A minibinder for a bacterial peptidoglycan-binding protein

Our starting design is a helical minibinder of 93 residues that rests its first and fourth helices, along with a loop, against a peptidoglycan-binding protein from Pseudomonadota.

Target: MSTVSGTTWVQQFPTSTSVADLSADFSAAVSRFIAALRDAGAQVSIAATLRPPERAYLMHYAWRIAQEQLDPATVPAMDGVDIDWTHRNAQGQTQLQQARQAAAQMVTGYGIVYRPALTSRHTEGRAIDMNITQYLNKSVATAAGQAQTLTTAAQLHALGAGYGVHKLASDPPHWSDDGH

Starting design: DEYLEKAKMQQLMKKAYYAVMGRPDNEEEEESEEEKEKKFKKYMKELYEKYGKDNPEVEKAIKLLLKNYKNLEPEEIYDILQEIPKKYFRKRQ

Here is the predicted structure of the unmutated complex.
């Protein structure tokens, strides 16, 4: 049974917010980093961890249909995602205006503003989006067990790097096992 | 619903952020500081019109950014922007 593209899809295959869904090594590194921050009195709010490949597929092709004029009939199928991108009528004809409108609504519903990748550190469980606040003037344990007082964002980033949790400065709240 | 409204706010906040900082997926584009400022103010005005008119905490965050964004680190700009949905939806309970 196939379901036409549109806003009914945007809550399917939700991105995880669990550190446990990260790869084993990165999950351990992030857990240690977050624990050190929280023990010092900083606040950590996790927004995203693992992005299911099905969600990445939906986001990517919604963007390409809506923003890049991709022909909906050419979108490859994906196992487990029974979507009709074409909005075909009873004669099997693509309803292009409906398909583009539905894709645009999905782009809005996903909150995306540039082409999403099909594969990424998030689909590999190697990235976490988190907001860290109230860390200034806190004394936080380094990975080596020494105290470090944080007075700048650069010091926070360097502290994370010591745990193996690397900041991507150009992408809001993105951290990963390699900085990308 | 609330999920969709949060997504719309996220799009607008990202547009405002990238107006100042540049998109990570673009090749280097040369925009004057005046053009960047114009785009940023446009998106902040839209945030105010959609979410700040009836919410003093949201309006305050918008004013803080408009007054100070040139002197803030990228993460500080992002953090202030990310408080807007929390302030908006907390008031709607």
């Amino acid at each position: 049974m196939s379901t036409v593209s549109g806003t009914t899809w945007v809550q399917q295959f939700p991105t995880s917010t669990s550190v446990a869904d990260l790869s084993a090594d990165f999950s351990a590194a992030v857990s240690r980093f977050i624990a050190a921050l929280r023990d010092a009195g900083a606040q950590v709010s996790i927004a995203a961890t693992l992005r299911p490949p099905e969600r990445a597929y939906l986001m990517h092709y919604a963007w390409r249909i809506a923003q890049e004029q991709l022909d909906p009939a050419t979108v490859p199928a994906m196992d487990g995602v029974d979507i009709d991108w074409t909005h075909r009528n009873a004669q099997g004809q693509t309803q292009l205006q409906q398909a583009r409108q539905a894709a645009a609504q999905m782009v809005t519903g996903y909150g995306i503003v540039y082409r999403p990748a099909l594969t990424s550190r998030h689909t590999e469980g190697r990235a976490i989006d988190m907001n860290i606040t109230q860390y200034l003037n806190k004394s936080v344990a380094t990975a080596a067990g020494q105290a470090q007082t944080l007075t700048t964002a650069a010091q926070l980033h360097a502290l994370g790097a010591g745990y193996g949790v690397h900041k991507l400065a150009s992408d809001p709240p993105h951290w990963s096992d390699d900085g990308h | 619903d609330e999920y969709l409204e949060k997504a719309k706010m996220q799009q607008l906040m990202k547009k405002a952020y990238y107006a100042v900082m540049g998109r990570p997926d673009n090749e280097e584009e040369e925009e004057s500081e005046e053009e960047k400022e114009k785009k940023f103010k446009k998106y902040m005005k839209e945030l105010y019109e959609k979410y700040g008119k009836d919410n003093p905490e949201v309006e305050k965050a918008i004013k803080l950014l408009l007054k100070n964004y040139k002197n803030l680190e990228p993460e500080e700009i992002y953090d202030i922007l990310q408080e807007i949905p929390k302030k908006y939806f907390r008031k709607r309970q």

All structures and binding effects here are computed, with none measured by experiment.

The binder's first helix follows target residues Val107 to Tyr114, and its Gln11 and Lys14 form hydrogen bonds to their backbone. The loop after it leans on target Tyr114, while the fourth helix meets target His157, Pro172 and Pro173. Each new design is built from, and compared with, the best so far, which we call the template.

Binder Lys8 lies against target Thr108, binder Lys14 bonds to the backbone of target Gly111 and touches Val113, and binder Tyr78 covers target Pro172 and Pro173. Will the target be bound less tightly after K8T+K14Q+Y78L? Yes, far less tightly, by prediction. No reliable placement of the binder emerges, so we cannot say which mutation is responsible. The starting design remains the template.

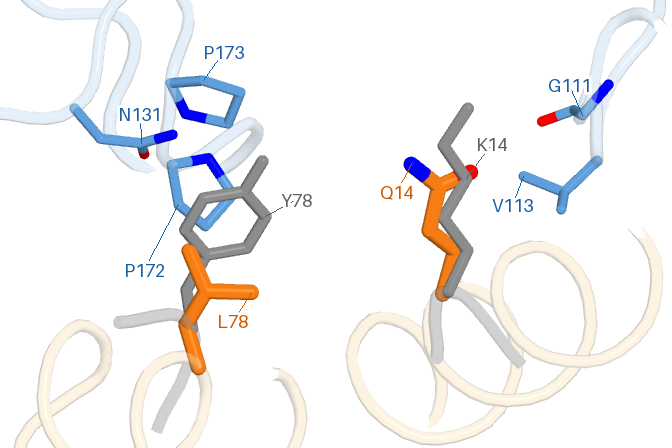
K14Q and Y78L beside target Gly111, Val113, Pro172 and Pro173, with old side chains gray, new ones orange and target residues blue. The close-ups each come from a single predicted structure, whose polar contacts are dashed; the description keeps to bonds found in a majority of the models.

Binder Tyr3 touches the target's Val10 and Gln11, and binder Ala7 sits on target Gly109. Can you tell me whether Y3F+A7Q loses or gains affinity? It gains predicted affinity and becomes the template. Phe3 stays on Val10, and Gln7 adds a hydrogen bond to the Gly109 backbone, although binder Gln11 slips off target Thr108. The new bond is a plausible cause, but neither mutation is tested alone.

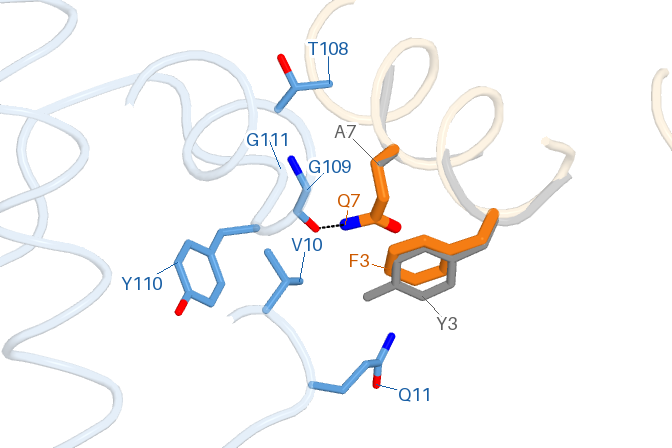
Y3F and A7Q near target Val10, Gln11 and Gly109, with the old binder laid onto the new pose.

Binder Gln7 now bonds to target Gly109, and binder Gln11 to the backbone of target Val107 and Ile112. True or false: Q7I+Q11E changes binding very little? False; predicted binding deteriorates sharply, and the complex cannot be modelled with confidence. Isoleucine and charged glutamate side chains cannot donate hydrogen bonds as glutamine does, which may be the trouble. We keep the template.

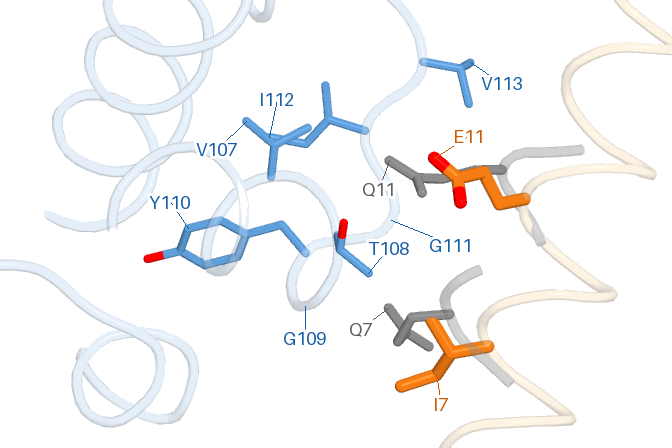
Q11E and Q7I along target Val107 to Val113.

Binder Leu4 only grazes target Thr108 and Gly109, one helical turn from Gln7 and its bond to Gly109. Will the hold on the target be looser after L4F+Q7D? Yes, it is predicted to be much looser, and the template stands. There is no trustworthy pose to inspect. Aspartate may sit badly beside backbone oxygens, but this design alone cannot separate the two mutations.

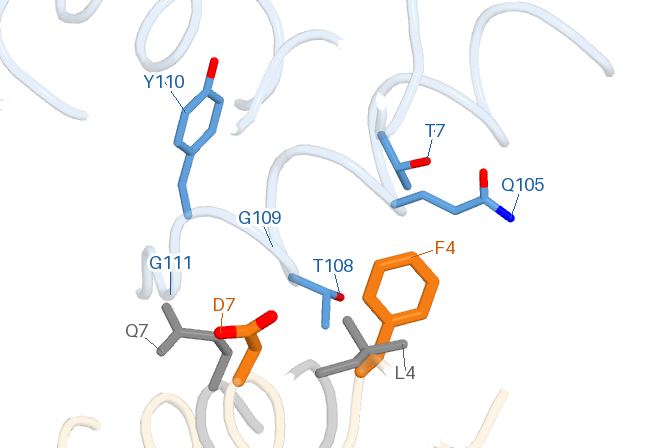
Q7D and L4F near target Thr7, Thr108 and Gly109.

Binder Val20, Ser32 and Arg90 make no lasting contact with the target. Does V20L+S32T+R90K lose or gain affinity? Neither; the prediction is about the same, and we leave these mutations behind. The new residues also stay clear of the target, so these conservative swaps probably have little to act on.

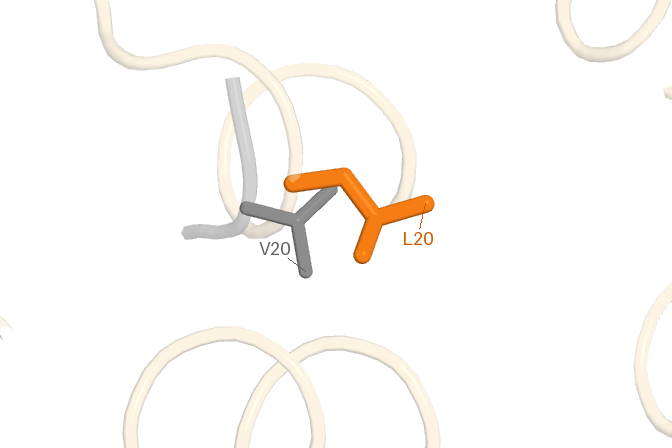
V20L, with no target residue close enough to draw.

Consider again binder Gln7 and Gln11, bonded to the target backbone, and binder Tyr78, lying on the two target prolines. True or false: Q7S+Q11I+Y78W makes little difference? False; modelled binding weakens, so the template stays. Ser7 preserves the bond to Gly109, but Ile11 only rests against target Thr108, Gly111 and Val113, and Trp78 keeps Pro172 while losing Pro173. Either loss could matter, and a new contact between binder Phe3 and target Gln11 apparently does not compensate.

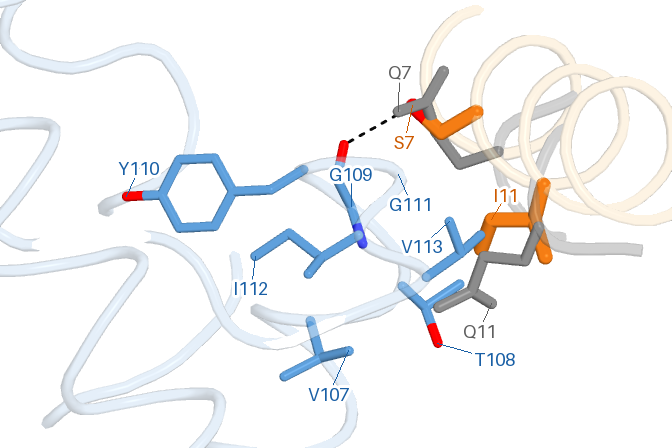
Q11I and Q7S along target Val107 to Val113.

Binder Leu4 still just brushes target Thr108 and Gly109, and binder Asp79 has no regular partner on the target. Will binding be less tight after L4F+D79N? No, it is predicted to be tighter, and this becomes the template. Phe4 settles against target Thr7 and Gly109, while Asn79 stays out of contact. The larger ring probably fills space that leucine leaves open. This also suggests that Q7D is the harmful half of L4F+Q7D.

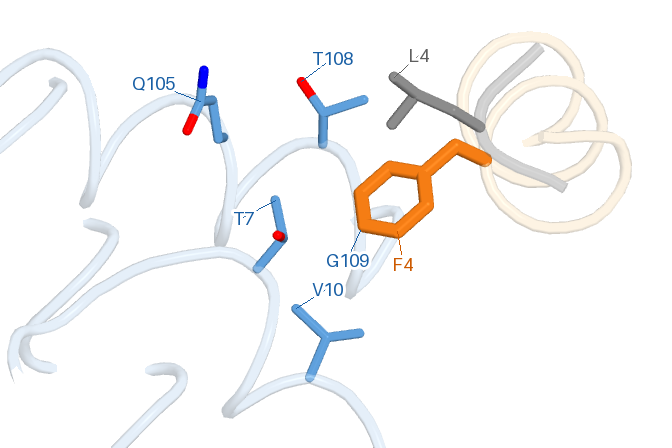
L4F among target Thr7, Val10, Gln105, Thr108 and Gly109.

Binder Arg23 leans on target Tyr114, whereas binder Glu31 and Glu59 do not engage the target. Would you expect R23G+E31L+E59K to lose or gain affinity? Computed affinity hardly moves, and the template is unchanged. Gly23 scarcely reaches Tyr114, and binder Asp25 loses its contact there too, so these loop contacts seem to contribute little.

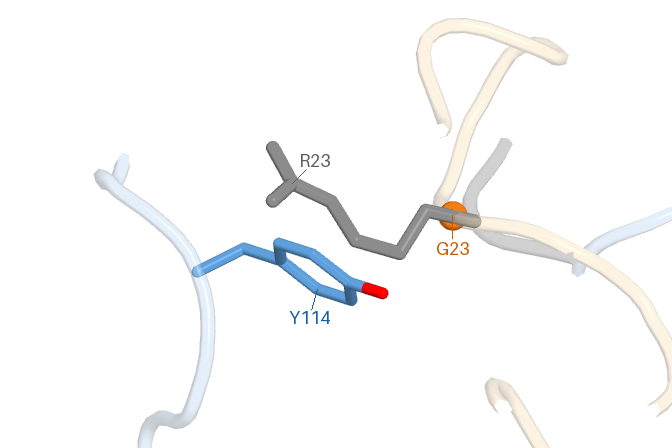
R23G beside target Tyr114.

Binder Phe3 rests on target Val10, binder Gln7 bonds to target Gly109, and binder Pro74 skims target Pro172. True or false: F3I+Q7H+P74W leaves binding much as it is? False; predicted binding is far poorer, and we discard the design. Histidine may miss the backbone bond, or tryptophan may crowd the site, but without a dependable structure these remain guesses.

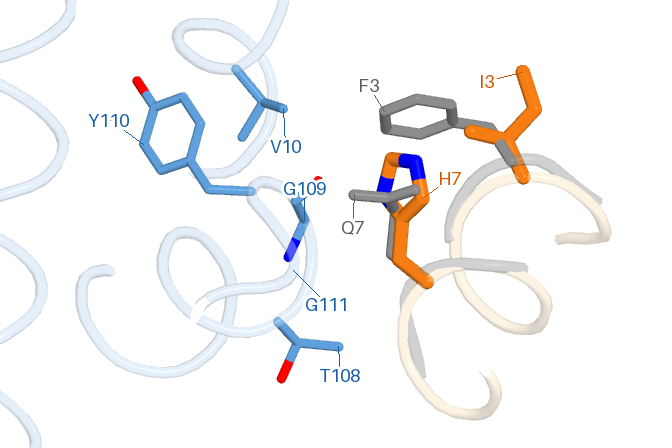
Q7H and F3I near target Val10 and Gly109.

Target Pro172 is in contact with binder Tyr17 and, faintly, binder Pro74; binder Met21 has no consistent contact. Will the target be held less tightly after Y17I+M21S+P74L? No, more tightly in the prediction, and all three mutations join the template. Ile17 keeps Pro172, Ser21 just reaches target Ser170, and Leu74 lies against both. A closer nonpolar fit by leucine is a likely explanation, though the other two mutations may share the credit.

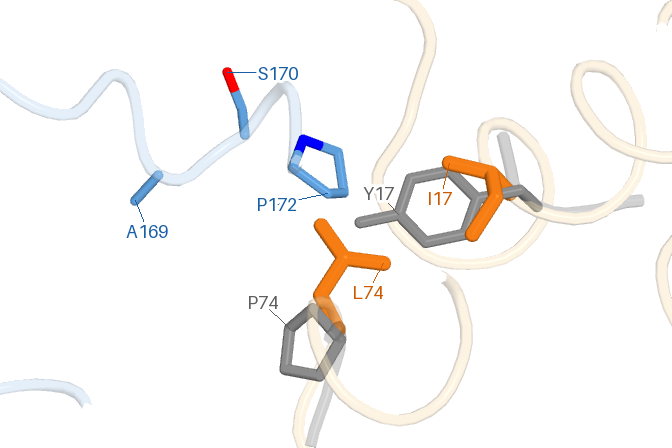
P74L and Y17I beside target Ala169, Ser170 and Pro172.

Binder Asp25 touches target Tyr114, and binder Glu75 forms a hydrogen bond with target His157. Could you tell me which way affinity goes with D25E+E75D? There is no clear predicted gain or loss, so we retain the template. Asp75 keeps the His157 bond and adds a salt bridge to target Lys167, while Glu25 only grazes target Val113 and Tyr114. The changes may cancel, or the salt bridge may be worth little, as is common where water competes for the charges.

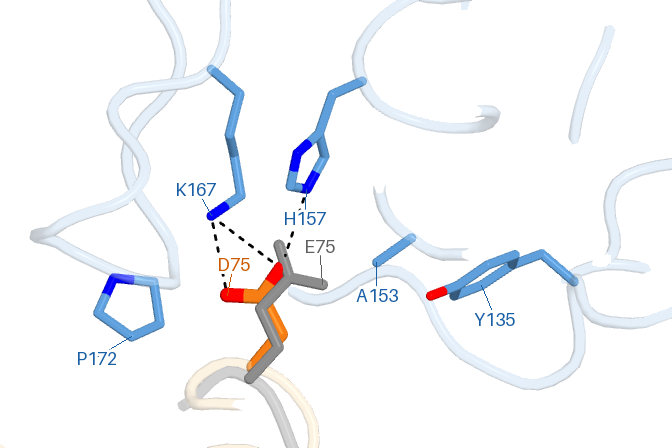
E75D near target His157 and Lys167.

Binder Leu74 covers target Ser170 and Pro172, next to binder Tyr78 on target Pro172 and Pro173. True or false: L74W+Y78L has little effect? False; computed binding deteriorates, and neither mutation is kept. Trp74 retains only Pro172, while Leu78 leaves it and lies on target Asn131 and Pro173. This patch seems to fit better with leucine at 74 and a ring at 78 than with the reverse.

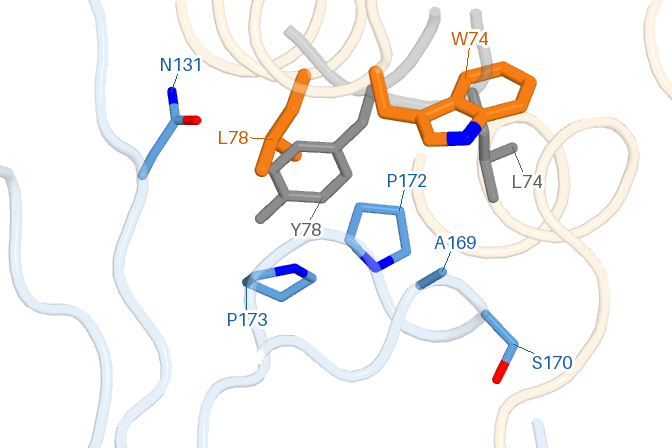
Y78L and L74W near target Asn131, Ser170, Pro172 and Pro173.

Binder Gln7 and Lys14 bond to the backbone of target Gly109 and Gly111, respectively. Will binding be weaker after Q7L+K14M? Yes, far weaker as modelled, and the template stands. Leu7 still touches Gly109 and Met14 touches target Val113, but both bonds are gone, and binder Phe3, Phe4 and Gln11 each lose a contact. New bonds from binder Tyr18 to target Asp171 and binder Ser21 to target Ser170 do not rescue the design. Glycine leaves its backbone accessible, and greasy side chains probably cover those polar groups without satisfying them.

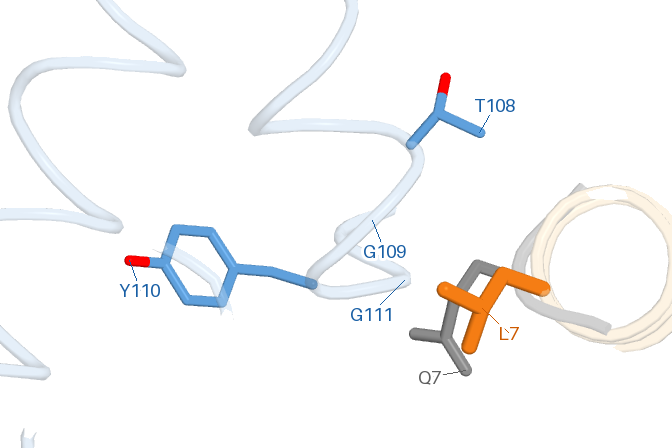
Q7L beside target Thr108 to Gly111.

Binder Phe3 and Lys8 rest on target Val10 and Thr108, respectively. Does F3D+K8A gain affinity or lose it? It loses a great deal of predicted affinity and is set aside. Asp3 leaves Val10 and merely brushes target Gln11, Ala8 hardly reaches Thr108, and binder Gln7 loses its bond to target Gly109. The larger side chains may brace this end of the helix so that the bond can form.

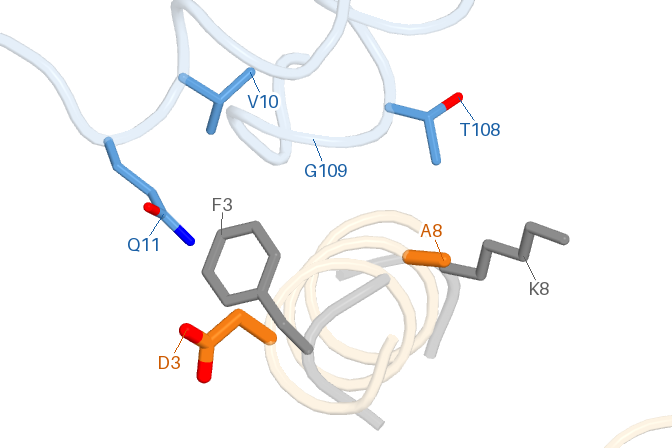
F3D and K8A near target Val10, Gln11, Thr108 and Gly109.

In the current template, binder Phe4 contacts target Thr7, Thr108 and Gly109, binder Gln11 bonds to target Val107 and Ile112, and binder Pro24 touches target Tyr114. True or false: F4Y+Q11H+P24Y barely alters binding? False; predicted binding falls steeply, and we keep the template. Tyr4 trades Thr108 for a bond to the backbone of target Gln105, His11 bonds to Ile112 but only touches Val107, and Tyr24 stays on Tyr114. These modest shifts do not explain so large a drop.

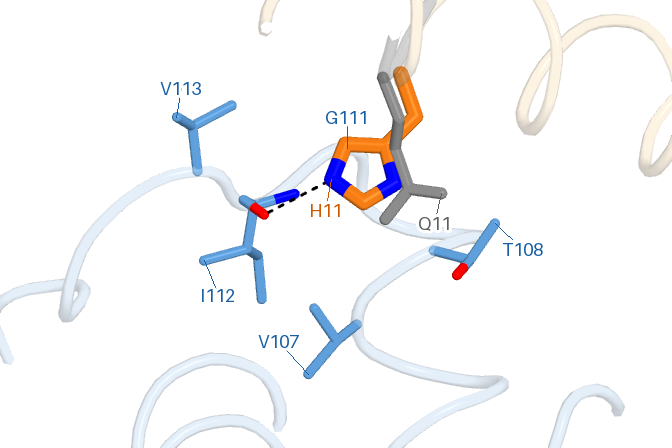
Q11H among target Val107, Thr108, Gly111, Ile112 and Val113.

Binder Gln11 has those same backbone bonds, and binder Arg23 by now only skims target Tyr114. Will the target be bound less tightly after Q11M+R23P? No, about equally tightly by prediction, and the template is retained. Met11 gives up the bonds and lies against target Thr108, Gly111 and Val113, while Pro23 rests on Tyr114. The glutamine's bonds therefore appear replaceable. Flexible methionine may fit better than branched isoleucine, or Pro23 may offset a loss.

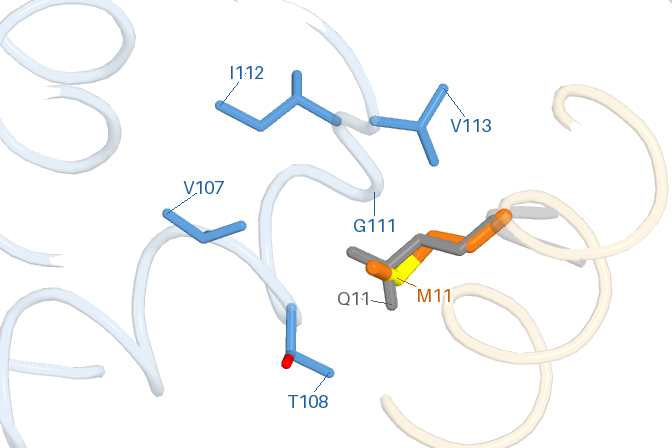
Q11M among target Val107, Thr108, Gly111, Ile112 and Val113.

The best design overall carries Y3F+L4F+A7Q+Y17I+M21S+P74L+D79N. Its interface is modelled with confidence, and it is predicted to bind far better than the starting design.

Final design: DEFFEKQKMQQLMKKAIYAVSGRPDNEEEEESEEEKEKKFKKYMKELYEKYGKDNPEVEKAIKLLLKNYKNLELEEIYNILQEIPKKYFRKRQ

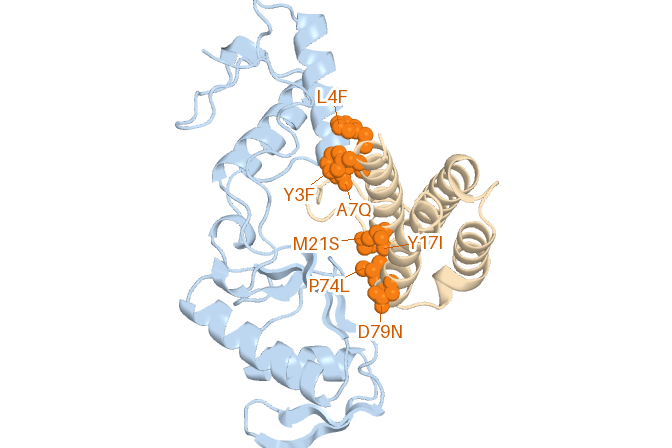
The whole final complex, with the target pale blue, the binder pale orange and side chains that differ from the start as orange spheres.

What, then, does this target want from a binder? The predictions favor a helix that offers hydrogen bond donors to the target backbone: binder Gln7 to Gly109, Gln11 to Val107 and Ile112, and Lys14 to Gly111. At one end, they favor phenylalanines at binder positions 3 and 4 against target Val10, Thr7 and Gly109, with binder Lys8 on target Thr108. At the other, they favor a hydrophobic cluster of binder Ile17, Leu74 and Tyr78 around target Pro172. Binder Lys15 and Tyr18 also cover target Val113, though neither is varied here, and either acidic residue at binder position 75 reaches target His157.

Every design that replaces binder Gln7, Phe3, Lys8, Lys14 or Tyr78 fares worse, although always with other mutations present. The predictions particularly discourage hydrophobic or acidic side chains at position 7. At position 11 they tolerate a design with methionine, but disfavor those with glutamate, isoleucine or histidine. Designs that alter only the loop and positions out of contact show little predicted change, so the more promising places to work are along the target's accessible backbone and the nonpolar patches at either end of it.